Scientist: The target is a DNA-binding MarR family transcriptional regulator from Prosthecobacter.

Target sequence: MNLQIEIIRILREAVGHPLLLSVLRAQVDVRVRPRPLKAVVDDALSNLSAKGYIIESPNELDDADPYYQLDEKGEAFAAKQRL

Starting nanobody, numbered sequentially along the chain: EVQLQASGGGFVQPGGSLRLSCAASGYTSGIGRMGWFRQAPGKEREFVSAIFRSVRVTTYYADSVKGRFTISRDNSKNTVYLQMNSLRAEDTATYYCAPVRIEDDEVVPSSENYWGQGTQVTVSS

Predicted starting complex, target first:
């Protein structure tokens, strides 16, 4: 199971709604087996963000729990892969 | 869409300091990746520094500015800063801020459409 593809899939399924980081983590924990370590998930999120696949936005209610959504490259990748 | 305004340039003597600001407006979904570029007359625009925010904050610097420049971010003001110390004549340029991403292990602008107005930095005796 490719963790980065699953993250993109989860965000694609949100249909343009940004997801809280806590929700995204919970979805990864449900879908990915074996359950990935937090550090592995964090590395994937950092890499996807740096490369323009996903983007973080502020959560005014809790800056420890920001939102994530697909960015331009992530939308293009998901469309190409029919996710 | 991000609307970016770089400010804080000016005239300074060699060895002096300046702090540039880049304020983003009209784009509310967060500016997770911002960078500074500079262009001197007759030269190509070159990368200076970038700050990436995700589950971690990561900063990048061109070799020519490492140890002299510091990039930082104020999330409450949606503003990125570039603290420039120990300025040299070769730092003279127009400085621009833009959204960025990593492509092929390099920091590149996300789009030419985000450049906004630059701010002039002149380092001269």
């Amino acid at each position: 199971m490719n963790l980065q593809i699953e993250i993109i899939r989860i965000l694609r399924e949100a249909v343009g709604h940004p997801l809280l980081l806590s929700v995204l983590r919970a979805q990864v924990d449900v879908r990915v087996r074996p359950r990935p370590l937090k550090a592995v998930v964090d590395d994937a999120l950092s890499n996807l963000s740096a490369k323009g696949y996903i983007i973080e936005s502020p959560n005014e209610l809790d800056d420890a729990d920001p939102y994530y959504q697909l960015d331009e490259k992530g939308e293009a990748f998901a469309a190409k892969q029919r996710l | 869409e991000v609307q970016l305004q770089a400010s804080g340039g000016g005239f300074v003597q060699p060895g002096g300091s300046l702090r540039l600001s880049c304020a983003a407006s009209g784009y509310t979904s967060g500016i997770g990746r911002m960078g500074w570029f500079r262009q001197a007359p007759g030269k190509e625009r070159e990368f200076v520094s970038a700050i990436f925010r995700s589950v971690r904050v990561t900063t990048y610097y061109a070799d020519s500015v490492k140890g002299r420049f510091t990039i930082s971010r104020d999330n409450s003001k949606n503003t990125v800063y570039l603290q420039m110390n120990s300025l040299r004549a070769e730092d003279t340029a127009t400085y621009y801020c833009a959204p960025v991403r990593i492509e092929d292990d390099e920091v590149v602008p996300s789009s030419e459409n985000y450049w906004g107005q630059g701010t002039q930095v002149t380092v001269s005796s």

Colleague: Every structure and binding outcome here is computed, and none is measured.

Scientist: The first round is V55W in the binder's CDR2. The valine rests against target L21, D42 and L45, and its backbone hydrogen-bonds to Y68. Is this predicted to be a gain-of-affinity substitution?

Colleague: No, predicted affinity falls, and no reliable bound arrangement emerges. Tryptophan is probably too bulky for this spot. The starting design remains the current lead.

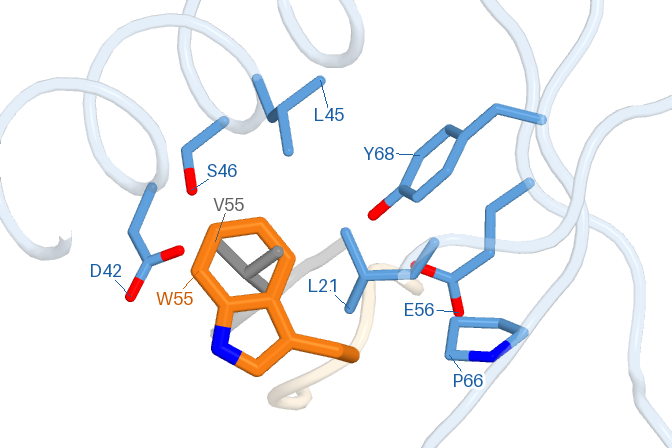
V55W near target L21, D42, L45 and Y68, with the old side chain gray, the new one orange and target residues blue. Here and below, any dashes link polar atoms that lie close in one sampled model; only those that persist from model to model count as bonds in the text.

Scientist: Next come R53Y and S54G in CDR2, with R101W in CDR3. R53 forms a salt bridge with target E56, S54 hydrogen-bonds to S46, and R101 lies against K51, near K73. Summarise the predicted consequence for binding.

Colleague: Enhanced binding, so all three carry forward. Binder Y53 and G54 only graze the target, but W101 lies across K51, G52, E72 and K73, and binder E103 gains a salt bridge to K73. Removing a positive charge beside those lysines plausibly helps, though no single substitution can take the credit.

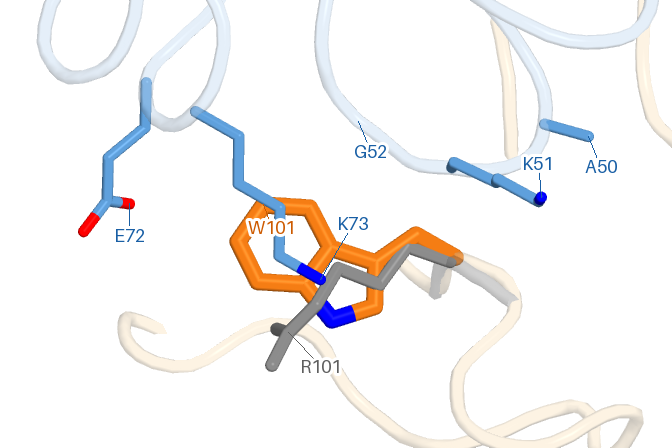
R101W with target K51, G52, E72 and K73.

Scientist: Binder R56, in CDR2, touches target D42, pairs with D43 and hydrogen-bonds to S46. How would you characterise the impact of R56P on the bound state?

Colleague: The modelled bound state is greatly destabilised, with no dependable pose. Proline cannot supply the charge that suits these aspartates, and it may distort the loop.

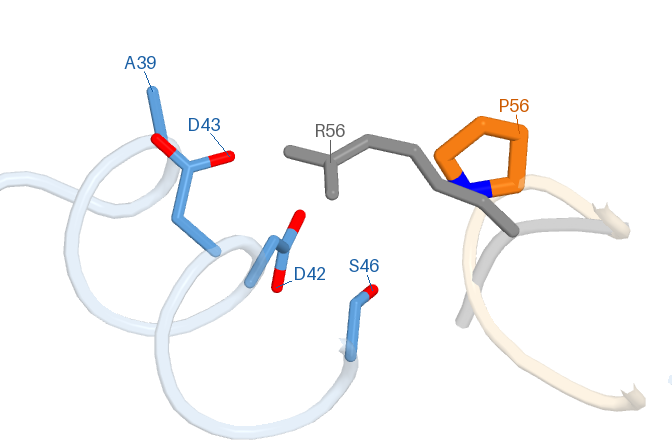
R56P overlaid on the earlier design's pose, near target D42, D43 and S46.

Scientist: Binder G32, in CDR1, just brushes target I55 and E56. Say we engineered G32K into it. Gain, loss, or no real change?

Colleague: A large predicted loss, and the binder finds no convincing placement. Despite the nearby glutamate, there may be no room for lysine, or the loop may need glycine's flexibility.

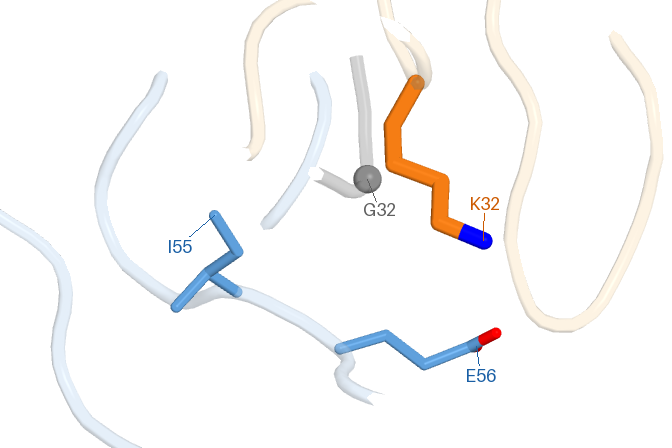
G32K beside target I55 and E56.

Scientist: Now S29N in CDR1, with V55L and R56H. S29 skims target S57 and P58, V55 has its L21, D42, L45 and Y68 contacts, and R56 engages D42, D43 and S46. Assess whether the combination damages binding.

Colleague: It does; predicted binding suffers. N29 settles against target S57, but L55 loses L21 and the Y68 hydrogen bond, while H56 merely grazes S46. The lost D43 salt bridge is a likely contributor, although the effects cannot be separated.

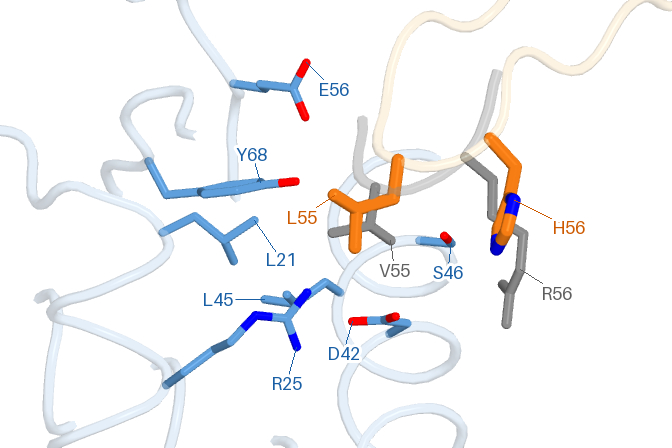
V55L and R56H among target L21, D42, L45, S46 and Y68.

Scientist: Binder F52, in CDR2, sits against target A50. Is F52Y a gain-of-affinity substitution?

Colleague: No, it reduces predicted affinity. Tyrosine still meets A50, so the contacts don't explain the drop. Perhaps its hydroxyl is poorly accommodated.

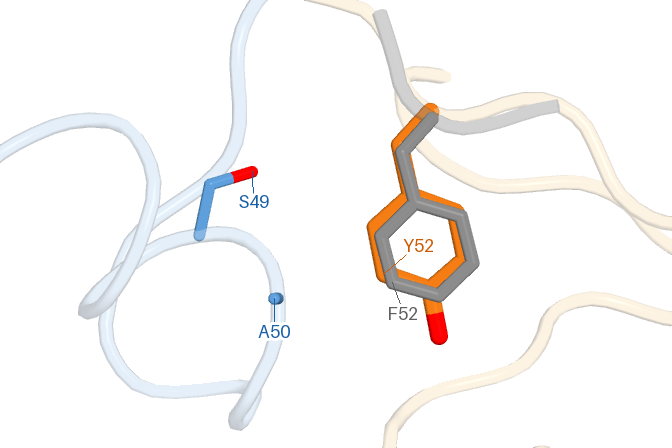
F52Y beside target S49 and A50.

Scientist: Binder Y53 lightly touches target S49 and E56. Summarise the binding consequence of Y53W.

Colleague: Essentially unaltered binding in the prediction. Tryptophan makes the same glancing contacts, and binder R56 loses its hydrogen bond to S46. The larger ring seems to add nothing, and the current lead keeps tyrosine.

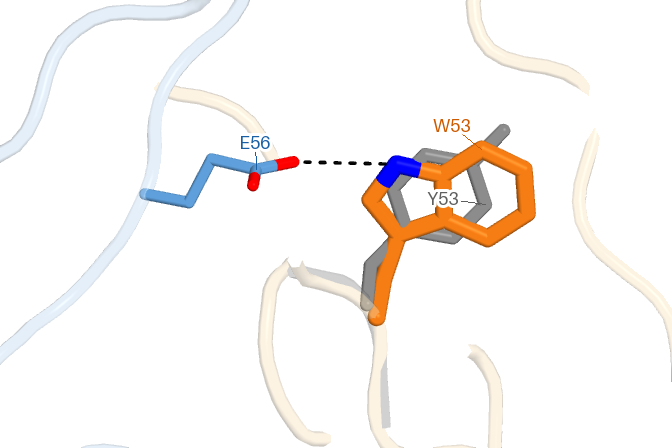
Y53W near target E56.

Scientist: Binder R33, in CDR1, hydrogen-bonds to the backbone of target S49 and I54, touches A50 and forms a salt bridge with D71. What does R33L do to the bound state?

Colleague: It is predicted to be severely destabilised, with no trustworthy pose. Leucine lacks arginine's reach, charge and side-chain hydrogen-bond donors, so that polar network probably anchors the binder.

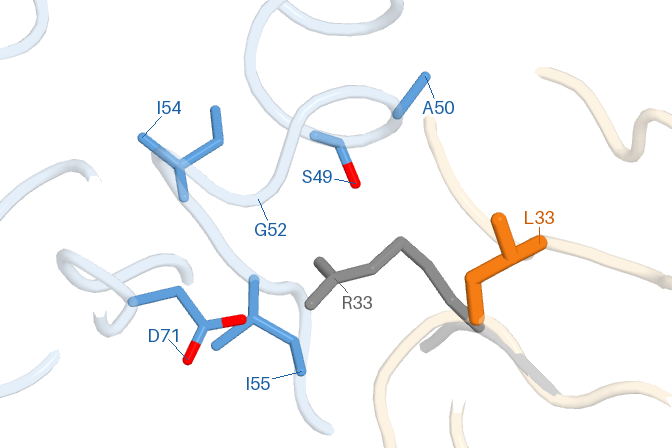
R33L superimposed on the earlier design's pose, with target S49, A50, I54 and D71.

Scientist: Back to binder F52, against target A50. Say we put in F52I. Gain, loss, or no real change?

Colleague: A predicted gain, making this the current lead. Isoleucine keeps the A50 contact. Binder R33 picks up target I55, and Y53 and G54 gain backbone hydrogen bonds to S49 and Y68 respectively, though R56 loses its bond to S46. The smaller side chain may let the loop settle closer.

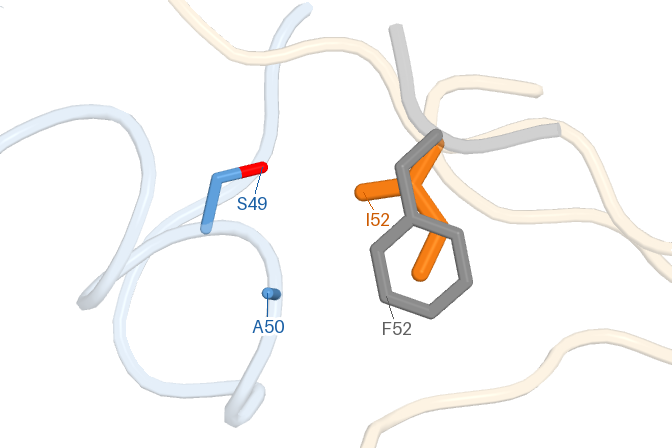
F52I next to target S49 and A50.

Scientist: Next are R33M, Y53R and V55L together. R33 holds target S49, A50, I54, I55 and D71. Y53 bonds to S49 and touches E56, while V55 meets D42, L45 and Y68. Assess whether these substitutions damage binding.

Colleague: They do; predicted binding suffers badly, and no credible complex forms. Losing R33 is the main suspect, given R33L, but the other two may contribute.

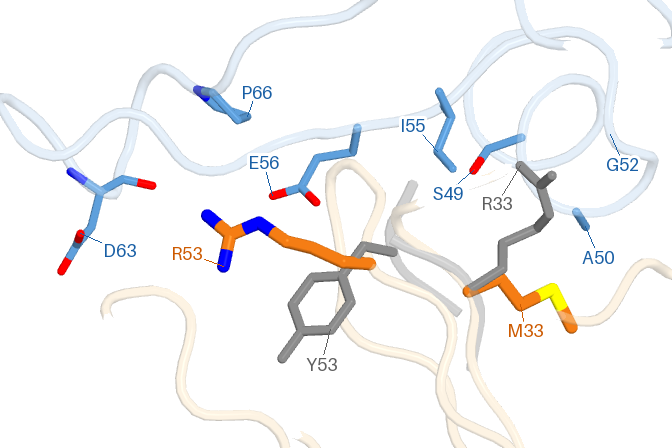
R33M and Y53R laid onto the earlier design's pose, near target S49, A50, I55 and E56.

Scientist: Now G54A, with I102V and P109A in CDR3. G54 makes a backbone hydrogen bond to target Y68. I102 rests on A50 and bonds to it backbone to backbone, and P109 has no lasting target contact. Is this a gain in affinity?

Colleague: No, predicted affinity is about unchanged. A54 touches and bonds to target S46 instead, V102 preserves both A50 interactions, and A109 stays clear. Binder V55 gains a backbone bond to E56, while the Y53 bond to S49 and a salt bridge from binder framework R73 to E56 disappear. These trades may cancel, and none of the substitutions is kept.

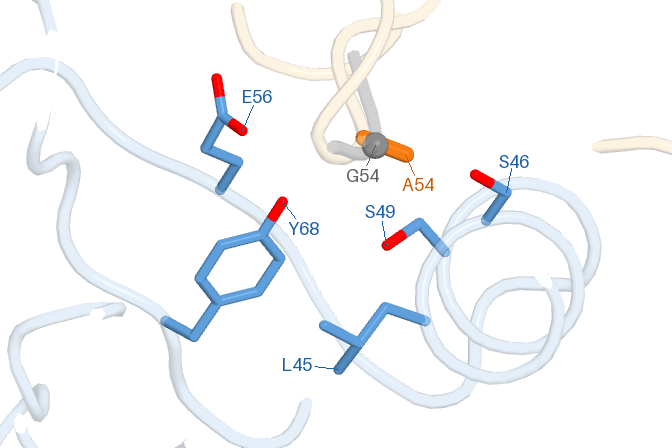
G54A with target S46, S49, E56 and Y68.

Scientist: Binder S29 has no consistent target contact in the current lead. Summarise the binding consequence of S29I.

Colleague: Enhanced binding is predicted, and I29 joins the current lead. It only brushes target I55, and binder G54 loses its bond to Y68, so the contacts offer little explanation.

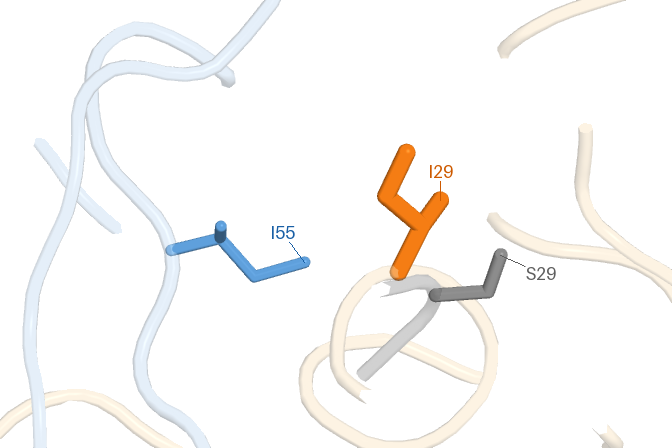
S29I near target I55.

Scientist: Binder I31, also in CDR1, makes no persistent contact with the target. How would you characterise the impact of I31Y on the bound state?

Colleague: The computed bound state is strongly destabilised. Tyrosine only grazes target I55 and E56, which doesn't account for that. Isoleucine may support the loop's shape.

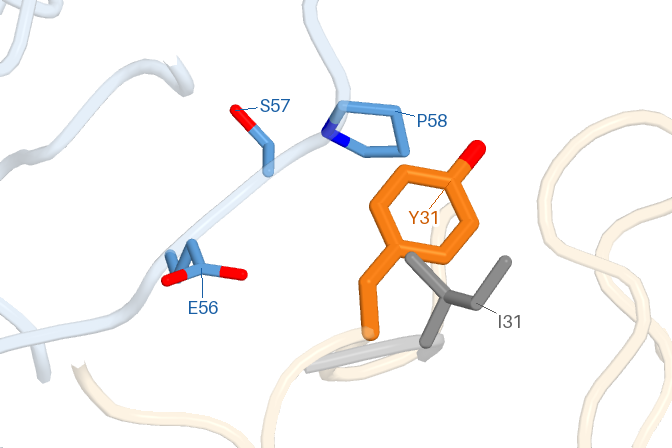
I31Y near target E56, S57 and P58.

Scientist: Binder I52 rests on target A50. Say we reverted it with I52F. Gain, loss, or no real change?

Colleague: No real predicted change. F52 touches A50, binder I29 reaches target Q69, and R56 regains its bond to S46. Isoleucine stays, but its earlier advantage seems to depend on context, since position 29 now differs.

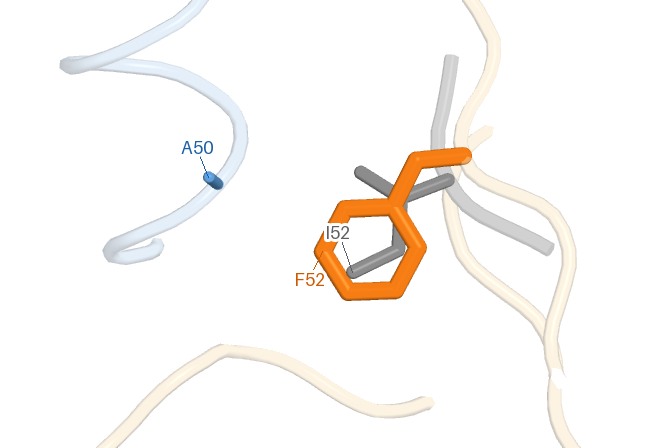
I52F beside target A50.

Scientist: Binder E103, in CDR3, forms a salt bridge with target K73. Assess whether E103M damages binding.

Colleague: It does; predicted binding drops sharply. Methionine makes no stable target contact, and binder R56 recovering its bond to S46 doesn't compensate. The charge pair with K73 appears important.

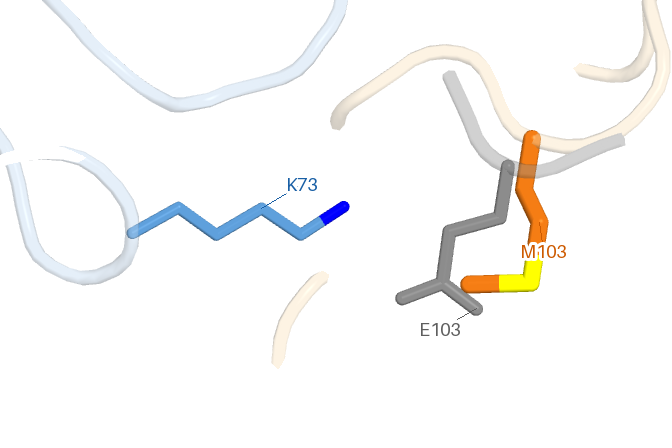
E103M near target K73.

Scientist: Binder W101 covers target K51, G52, E72 and K73. Is W101E a gain-of-affinity substitution?

Colleague: No, modelled affinity declines. E101 pairs with K73, but the other contacts go, as does binder E103's salt bridge, although G54 regains its bond to Y68. The two glutamates may compete for one lysine, whereas tryptophan provides a broad surface and leaves K73 to E103.

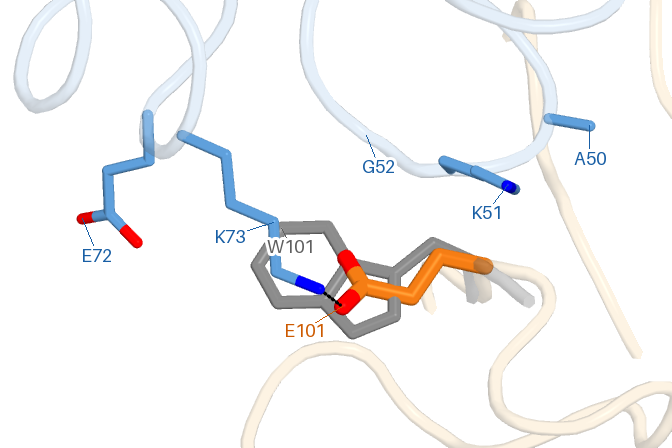
W101E with target K51, G52, E72 and K73.

Scientist: Now R56D, W101R and I102V. R56 pairs with target D43, W101 spans K51, G52, E72 and K73, and I102 touches and bonds to A50. Summarise the consequence for binding.

Colleague: Greatly reduced binding is predicted. D56 scarcely reaches target S46, R101 lies on K51 close to K73, and V102 keeps its A50 interactions. An acid near the aspartates and a base near the lysines probably both hurt, though neither is isolated here.

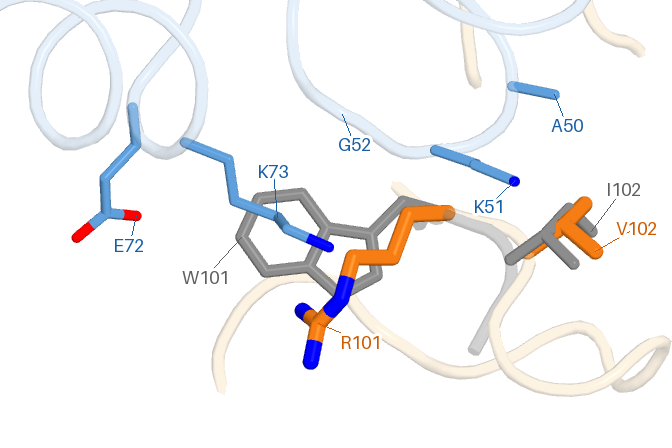
W101R and I102V beside target A50, K51 and K73.

Scientist: Binder G32 still only skims target I55 and E56. How does G32M affect the bound state?

Colleague: The predicted bound state is heavily destabilised. M32 presses on E56 and binder I29 on I55, but binder R33 loses I55, Y53 loses E56 and framework N75 loses P58. As with lysine, a long side chain seems to disturb the fit.

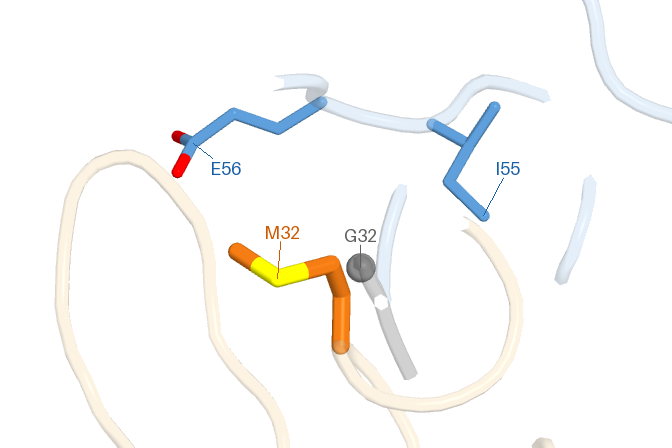
G32M against target I55 and E56.

Scientist: Which design is best overall?

Colleague: The one carrying S29I, F52I, R53Y, S54G and R101W. It is predicted to bind far better than the start, with a confidently modelled interface.

Final sequence: EVQLQASGGGFVQPGGSLRLSCAASGYTIGIGRMGWFRQAPGKEREFVSAIIYGVRVTTYYADSVKGRFTISRDNSKNTVYLQMNSLRAEDTATYYCAPVWIEDDEVVPSSENYWGQGTQVTVSS

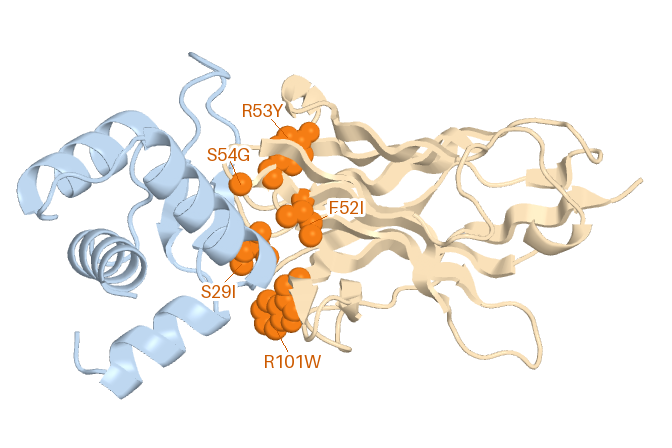
The final complex, with the target pale blue, the binder pale orange and side chains that differ from the start as orange spheres.

Scientist: So what does this target want from a binder?

Colleague: The predictions favor well-matched charges: binder R33 reaching target D71 and the S49 and I54 backbone, R56 facing D43, and E103 facing K73. Between and around these, they favor tryptophan at binder 101 over target K51, G52, E72 and K73, and a compact valine at 55 against D42 and L45, with its backbone bonded to Y68.

Target A50 is met by nonpolar side chains: isoleucine, or in the final context phenylalanine, at binder 52, and isoleucine or probably valine at 102, which also bonds through its backbone. Binder 53 accepts tyrosine or tryptophan, and isoleucine is favored at 29 for unclear reasons.

The predictions argue against long side chains at binder 32, tyrosine at 31 or 52, tryptophan at 55, glutamate at 101 alongside E103, and removing the charge at 33, 56 or 103.